Q: The target is a 25S rRNA (uridine-N(3))-methyltransferase BMT5-like domain-containing protein from flowering plants (Mesangiospermae), possibly just one domain of it: MGNQEEYQETETESNSSDDEEDEEPEKWKKHYSSKHRMLLVGEGDFSFSVSLARAFGSACNLVSTTVDTQDNIAKKYSNGVRNVRELEEKGGLVFYGVDAEEMSEHFFLRTQRFDRIVYNFPHVGFLFPEASYCQIQLNKRLIKGYLSNAKVLLKQDKGEIHVTHKEGDPYDKWDLVKKAEKIGLGLHEIVPFSRRDYPGYENKRAHGSQSDAPFPLGVSSTYKFKPNHSSKFK

The starting design is an 85-residue minibinder: MSDEKKLMGGLILRDDIREKFEDGDLDEEVADKQLEVVNQLIEAFENGEATPERVEELLDKLRALDGEDEETRLKLAENIEEILR

Backbone model:
């Protein structure tokens, strides 16, 4: 008696076709779904992107960018190269030399529209004392440029632009919400940020001789923005 | 602070003034006068016509105008312009 059944089985014919990615079950990590097409801006060692990729079991919907060159990532971060390799092995895309203030003109990114665009702890680097007028203005310029470019790359209907930002002096002086309003983005929600929600994420200084060292987060929040008016495509 | 950073500080203020005008937060007459004076300060720095410390002091006075009315902004810009002559 021993032949049957297993042979058949599977009737799956075949079909080679395709595909499809749409068959995977959706997974969530806090605000982010494995089904979200995501742009992750201003990565340092890419550990935030890797944290999401591990939670989702895939990076196929993740596009991760850094302002640094590939060589600088290898020099600045002990885990940078390994993290990028993991993202790419999980199907993610990584782009180097991407300036958040110009990213909507990037040859690849300009062809894409994202459900979530995320920039954790944007910072221009330590050019002046953190509370000085000049340092604050440079950081505000980065925020304005990021939000303006992110708005162009955002899917019209349900897209969200996220900024994770420190609270308190001098970070309140960056006027994040006011800058967003001037660009036509409304604050949808503020949620306390905890690094514990993203296992493996390491908040790196990213600048100067201590670029691979962590920096204190203090009280931090994720600010979620949406377009204020119907600028939807018609 | 290095001389390169002091020049950068002038350019940062210039960009802030332009942005406030573009956002409608600063009248054109005030913006034009402040930009003229900031450009004069940058030029005086580059040409060696004022010390870097003097230029930074005058830039700091312009930076402190945030929230002031138009008359106060114009008066300070005119005073700085006279100092540079």

How does it sit on the target?

A: All structures and outcomes here are computed by a model, not measured. The binder lies mainly along its first helix. Its Met1, Lys5 and Met8 gather around target Phe128, while its Ile12, Leu13 and Asp16 meet the target helix bearing Tyr133 and Gln137. Farther along, binder Asp15, Glu19, Asp23 and Asp25 face the target's positively charged Arg141, Lys144, Lys179 and Lys182. Arg63, in the binder's third helix, rests against target Tyr133. This design is the first reference.

Q: What happens with M8W and D16L together, both in the first helix?

A: The variant ranks far lower than the reference. The model cannot place it reliably, so its contacts are unknown. In the reference, Met8 lies against target Phe128, and Asp16 hydrogen-bonds to target Tyr133. Tryptophan may be too bulky, and leucine cannot make that bond, but their effects cannot be separated.

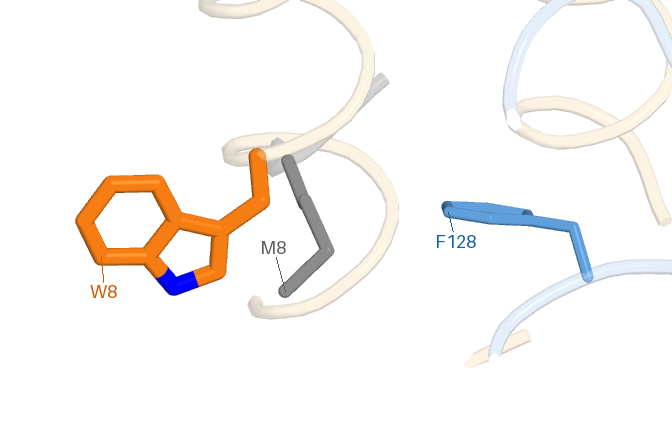
M8W is overlaid on the reference pose near target Phe128, with the old side chain gray, the new one orange and the target's residues blue. These views use one predicted model apiece and draw its polar contacts as dashes; the text counts only contacts that most of the models share.

Q: And D23Q, farther along that helix?

A: It underperforms in silico. Both aspartate and glutamine lie against target Lys182, so the contact survives. The cost may come from removing a negative charge beside that lysine.

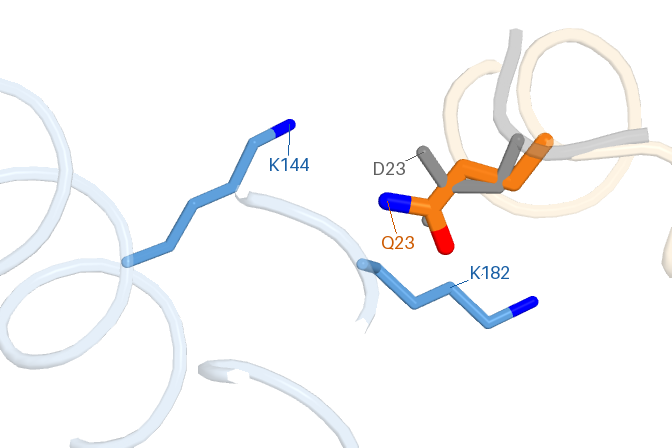
D23Q is shown with target Lys144 and Lys182.

Q: How about pairing L13E with E19R?

A: That variant is predicted to bind far more weakly, and it has no dependable pose. In the reference, Leu13 touches target Tyr133, and Glu19 forms salt bridges with target Lys144 and Lys179. One mutation puts a charge against an aromatic ring, and the other brings a positive charge toward lysines. Either or both could be responsible.

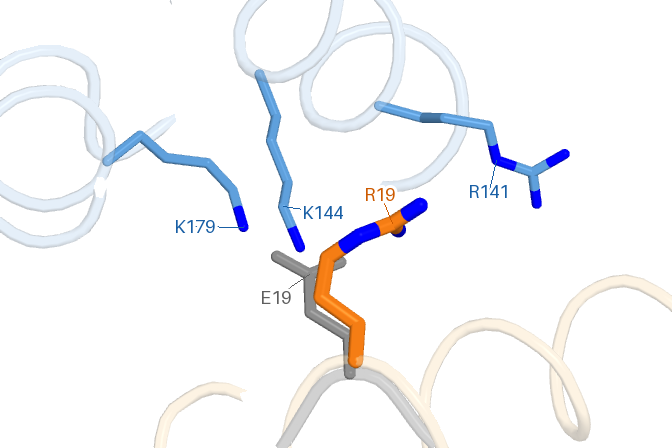
E19R is overlaid on the reference pose beside target Arg141, Lys144 and Lys179.

Q: What does M8E do?

A: It makes the design less likely to bind, by the model. Glutamate still reaches target Phe128, but its charged tip is probably a poorer partner for the ring than nonpolar methionine.

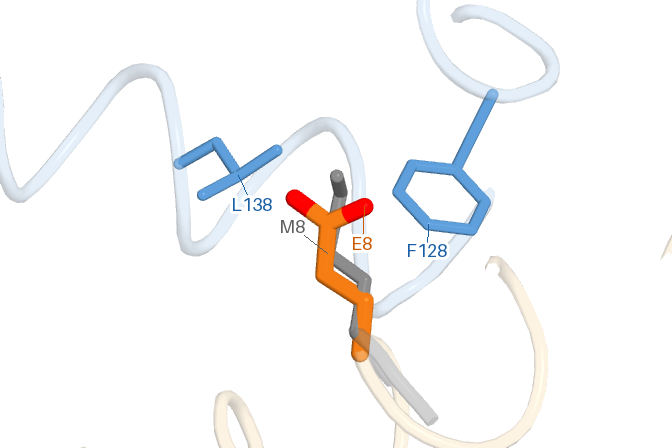
M8E appears with target Phe128 and Leu138.

Q: And K5T, a helical turn earlier?

A: This ranks lower than the reference. Threonine keeps the contact with target Phe128 but loses lysine's hydrogen bond to the backbone of target Leu127, presumably because it is too short to reach.

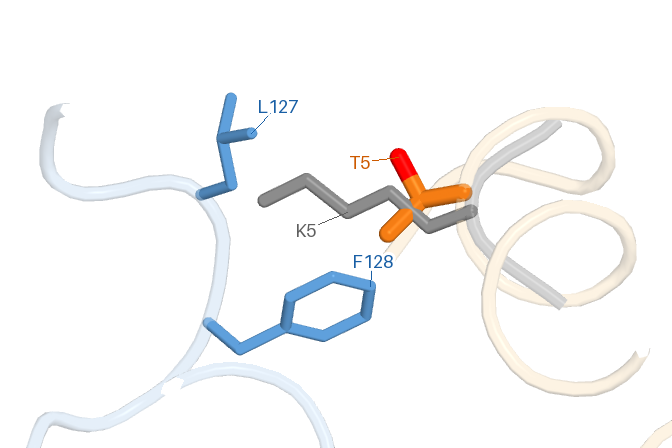
K5T is shown with target Leu127 and Phe128.

Q: What about E19V?

A: It ranks about the same, so the reference stays. Valine only grazes target Lys144 and Lys179, giving up both salt bridges, and binder Asp15 loses its bridge to target Arg141. However, binder Asp25 gains a bridge to target Lys178, and binder Asp23 gains a backbone hydrogen bond to target Lys182. These gains may offset the losses.

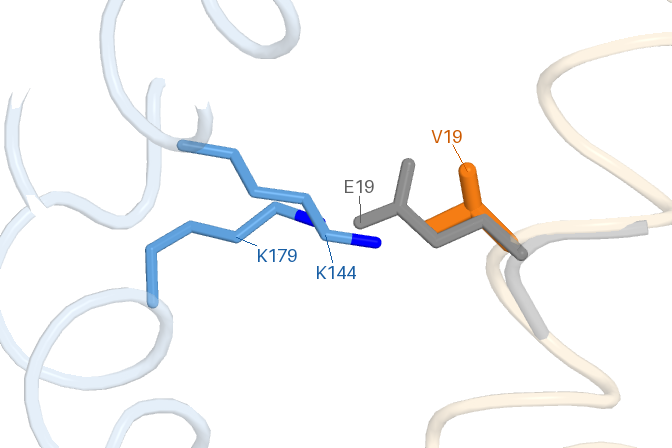
E19V appears with target Lys144 and Lys179.

Q: How does I12D fare?

A: It underperforms badly in silico, and the model finds no convincing placement. Ile12 normally nestles among target Phe128, Cys134, Gln137 and Leu138. Burying aspartate in that largely nonpolar site would probably strip water from its charge with little compensation.

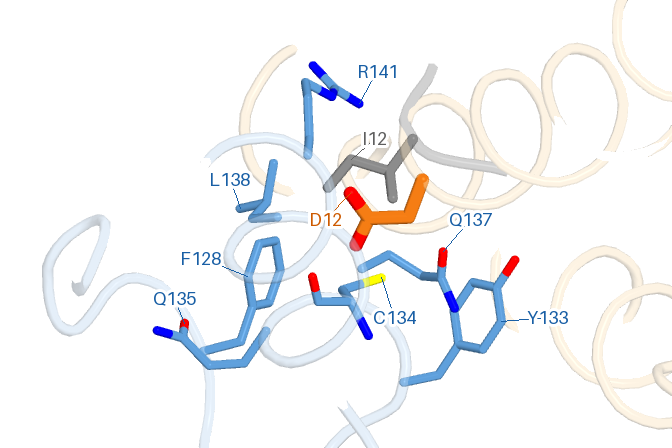
I12D is overlaid on the reference pose among target residues including Phe128, Cys134, Gln137 and Leu138.

Q: What comes of D16Y?

A: Predicted binding is much weaker, and the pose is uncertain. Aspartate fits against target Gln137 while hydrogen-bonding to target Tyr133. A large, uncharged ring probably cannot reproduce that arrangement.

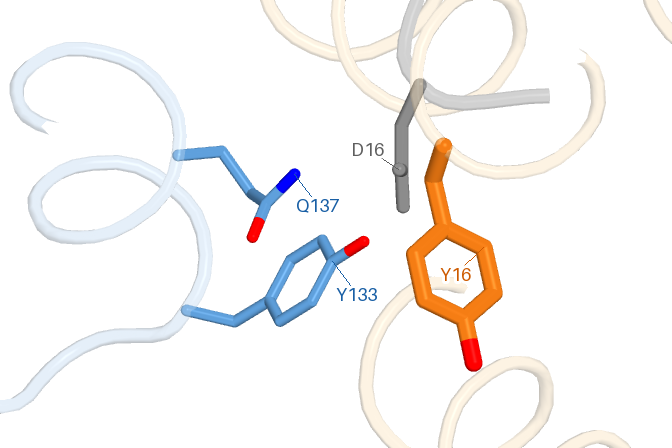
D16Y is shown with target Tyr133 and Gln137.

Q: And D16I combined with R63I?

A: This variant ranks far lower, also without a trustworthy pose. Both original residues touch target Tyr133, so neither mutation can take the blame alone. Still, all three variants replacing Asp16 fall sharply, which suggests that a small hydrogen-bond acceptor suits this spot.

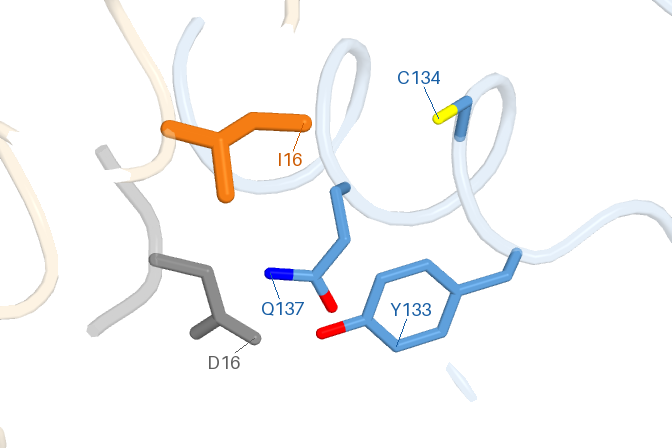
D16I appears with target Tyr133, Cys134 and Gln137.

Q: What about D25E, in the loop after the first helix?

A: Predicted binding is essentially unchanged, and the mutation is not kept. The longer glutamate retains the salt bridge to target Lys182 and adds one to target Lys178. Salt bridges compete with water, which may be why the addition brings no clear gain.

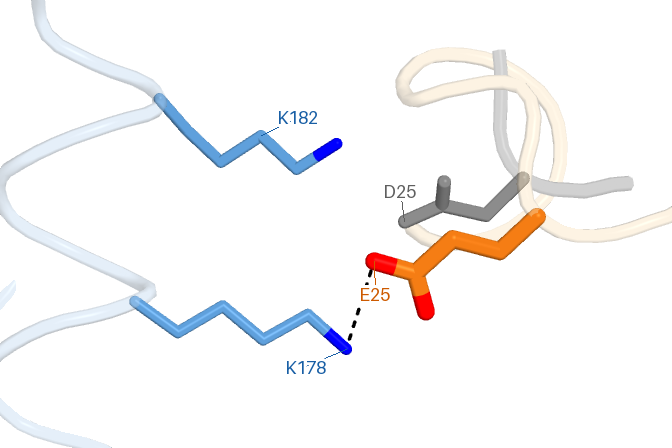
D25E is shown with target Lys178 and Lys182.

Q: What happens with D66N, in a loop, and N79H, in the fourth helix?

A: The pair outperforms the reference in silico and becomes the new reference. Binder position 66 has no lasting contact with the target before or after. Asn79 has none either, but His79 settles against target Tyr133. Binder Glu82 also gains a hydrogen bond to that tyrosine's backbone, while binder Arg63 loses its contact with the tyrosine. Engaging the fourth helix plausibly explains the gain, though neither mutation is tested alone.

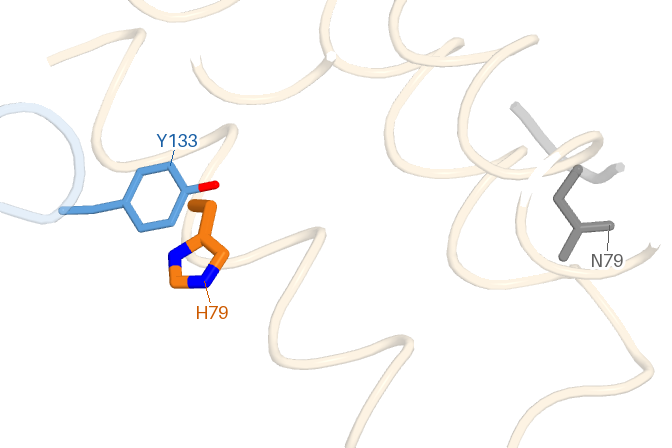
N79H appears beside target Tyr133, with the earlier binder overlaid on the new pose.

Q: From there, how do L13F and E82Y do together?

A: By the model, the variant is far less likely to bind. Phe13 touches target Tyr133 as leucine does, but Tyr82 loses glutamate's hydrogen bond to the target backbone and finds no stable contact. That loss may matter, as may the extra bulk at binder position 13.

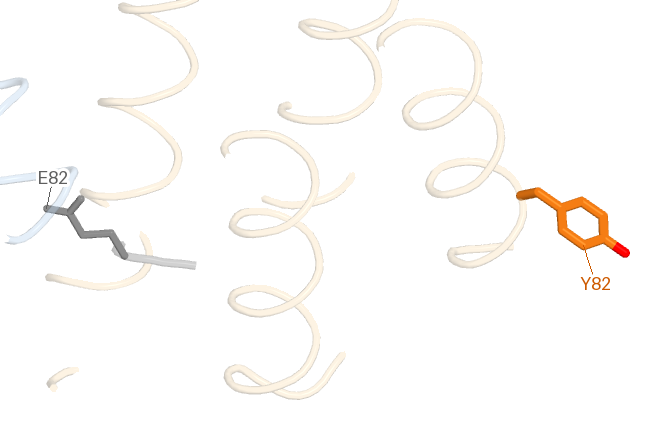
E82Y is shown with the earlier binder overlaid on the new pose and no target residue close enough to draw.

Q: And G10L, in the first helix?

A: It is predicted to bind more tightly, and it joins D66N and N79H in the reference. Neither residue makes a persistent target contact, so contacts do not explain the result. Leucine favors helices more than glycine does and might steady this one.

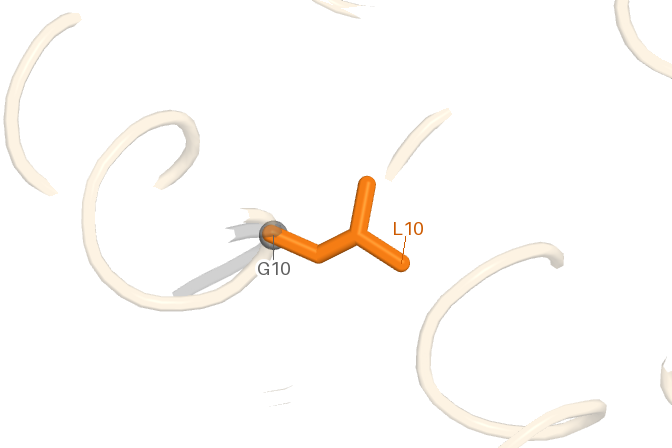
G10L is shown with no target residue close enough to draw.

Q: What about G9I, next door?

A: It ranks far lower. Gly9 just brushes target Cys134, whereas isoleucine presses against target Phe128. Binder Ile12 then loses its own contact with that ring, and hydrogen bonds disappear between binder Lys5 and target Leu127 and between binder Asp16 and target Gln137. The added bulk seems to disturb the helix's seating.

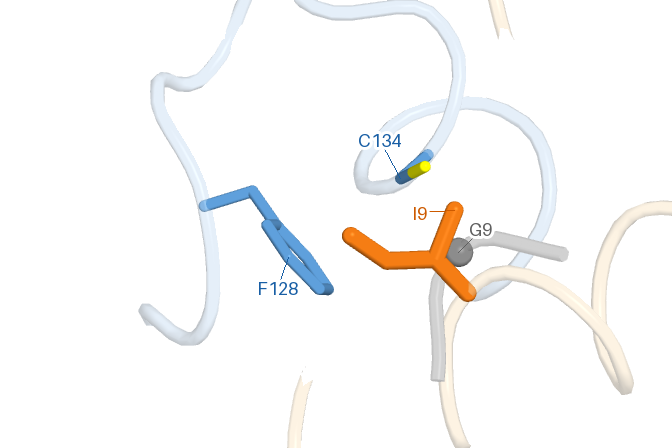
G9I appears with target Phe128 and Cys134.

Q: How does I83Y, in the fourth helix, compare?

A: It underperforms by a wide margin in silico. Ile83 sits against target Tyr133 and Cys134, while its replacement holds no consistent contact. The hydrogen bonds from binder Asp16 to target Gln137 and from binder Glu82 to target Tyr133 also go. The ring is probably too large for the space.

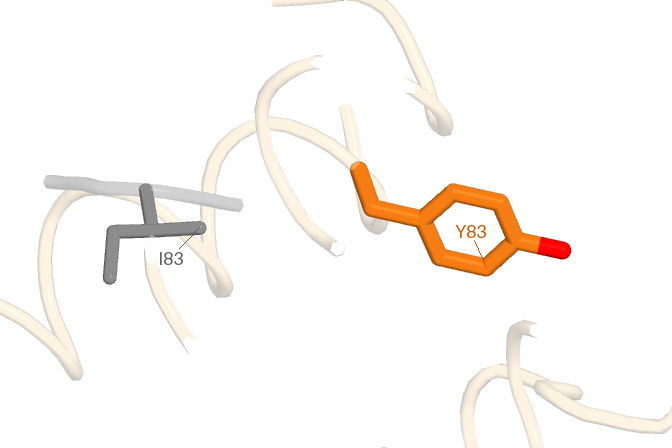
I83Y is shown with the earlier binder overlaid on the new pose and no target residue near enough to draw.

Q: Which design comes out best overall?

A: The one carrying G10L, D66N and N79H, which ranks far higher than the start and has a confidently predicted interface: MSDEKKLMGLLILRDDIREKFEDGDLDEEVADKQLEVVNQLIEAFENGEATPERVEELLDKLRALNGEDEETRLKLAEHIEEILR

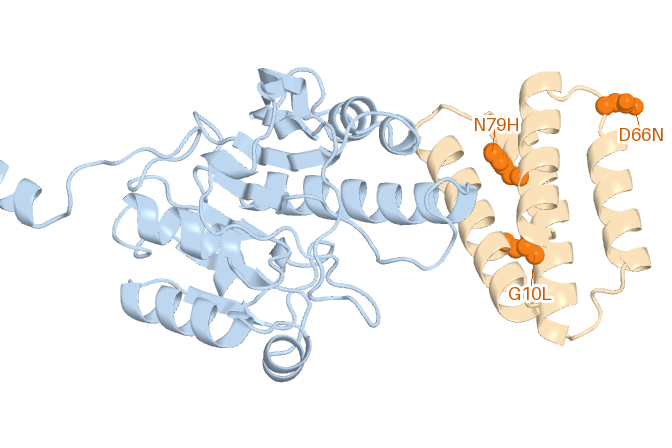
The final complex shows the target in pale blue, the binder in pale orange and the side chains that differ from the start as orange spheres.

Q: So what does this target want from a binder?

A: The predictions favor nonpolar side chains at binder positions 8 and 12 against target Phe128, with Lys5 reaching the neighboring target backbone and Gly9 leaving room. Around target Tyr133, they favor the binder's small, polar Asp16 and a fourth helix offering His79, Glu82 and Ile83, with Leu13 retained alongside. A helix-forming residue at binder position 10 seems to help indirectly.

Acidic residues suit the target's basic patch, particularly at binder position 23, although position 19 tolerates valine and position 25 takes either acid. The predictions argue against negative charge at binder positions 8 and 12, and against added bulk at 9, 16 and 83.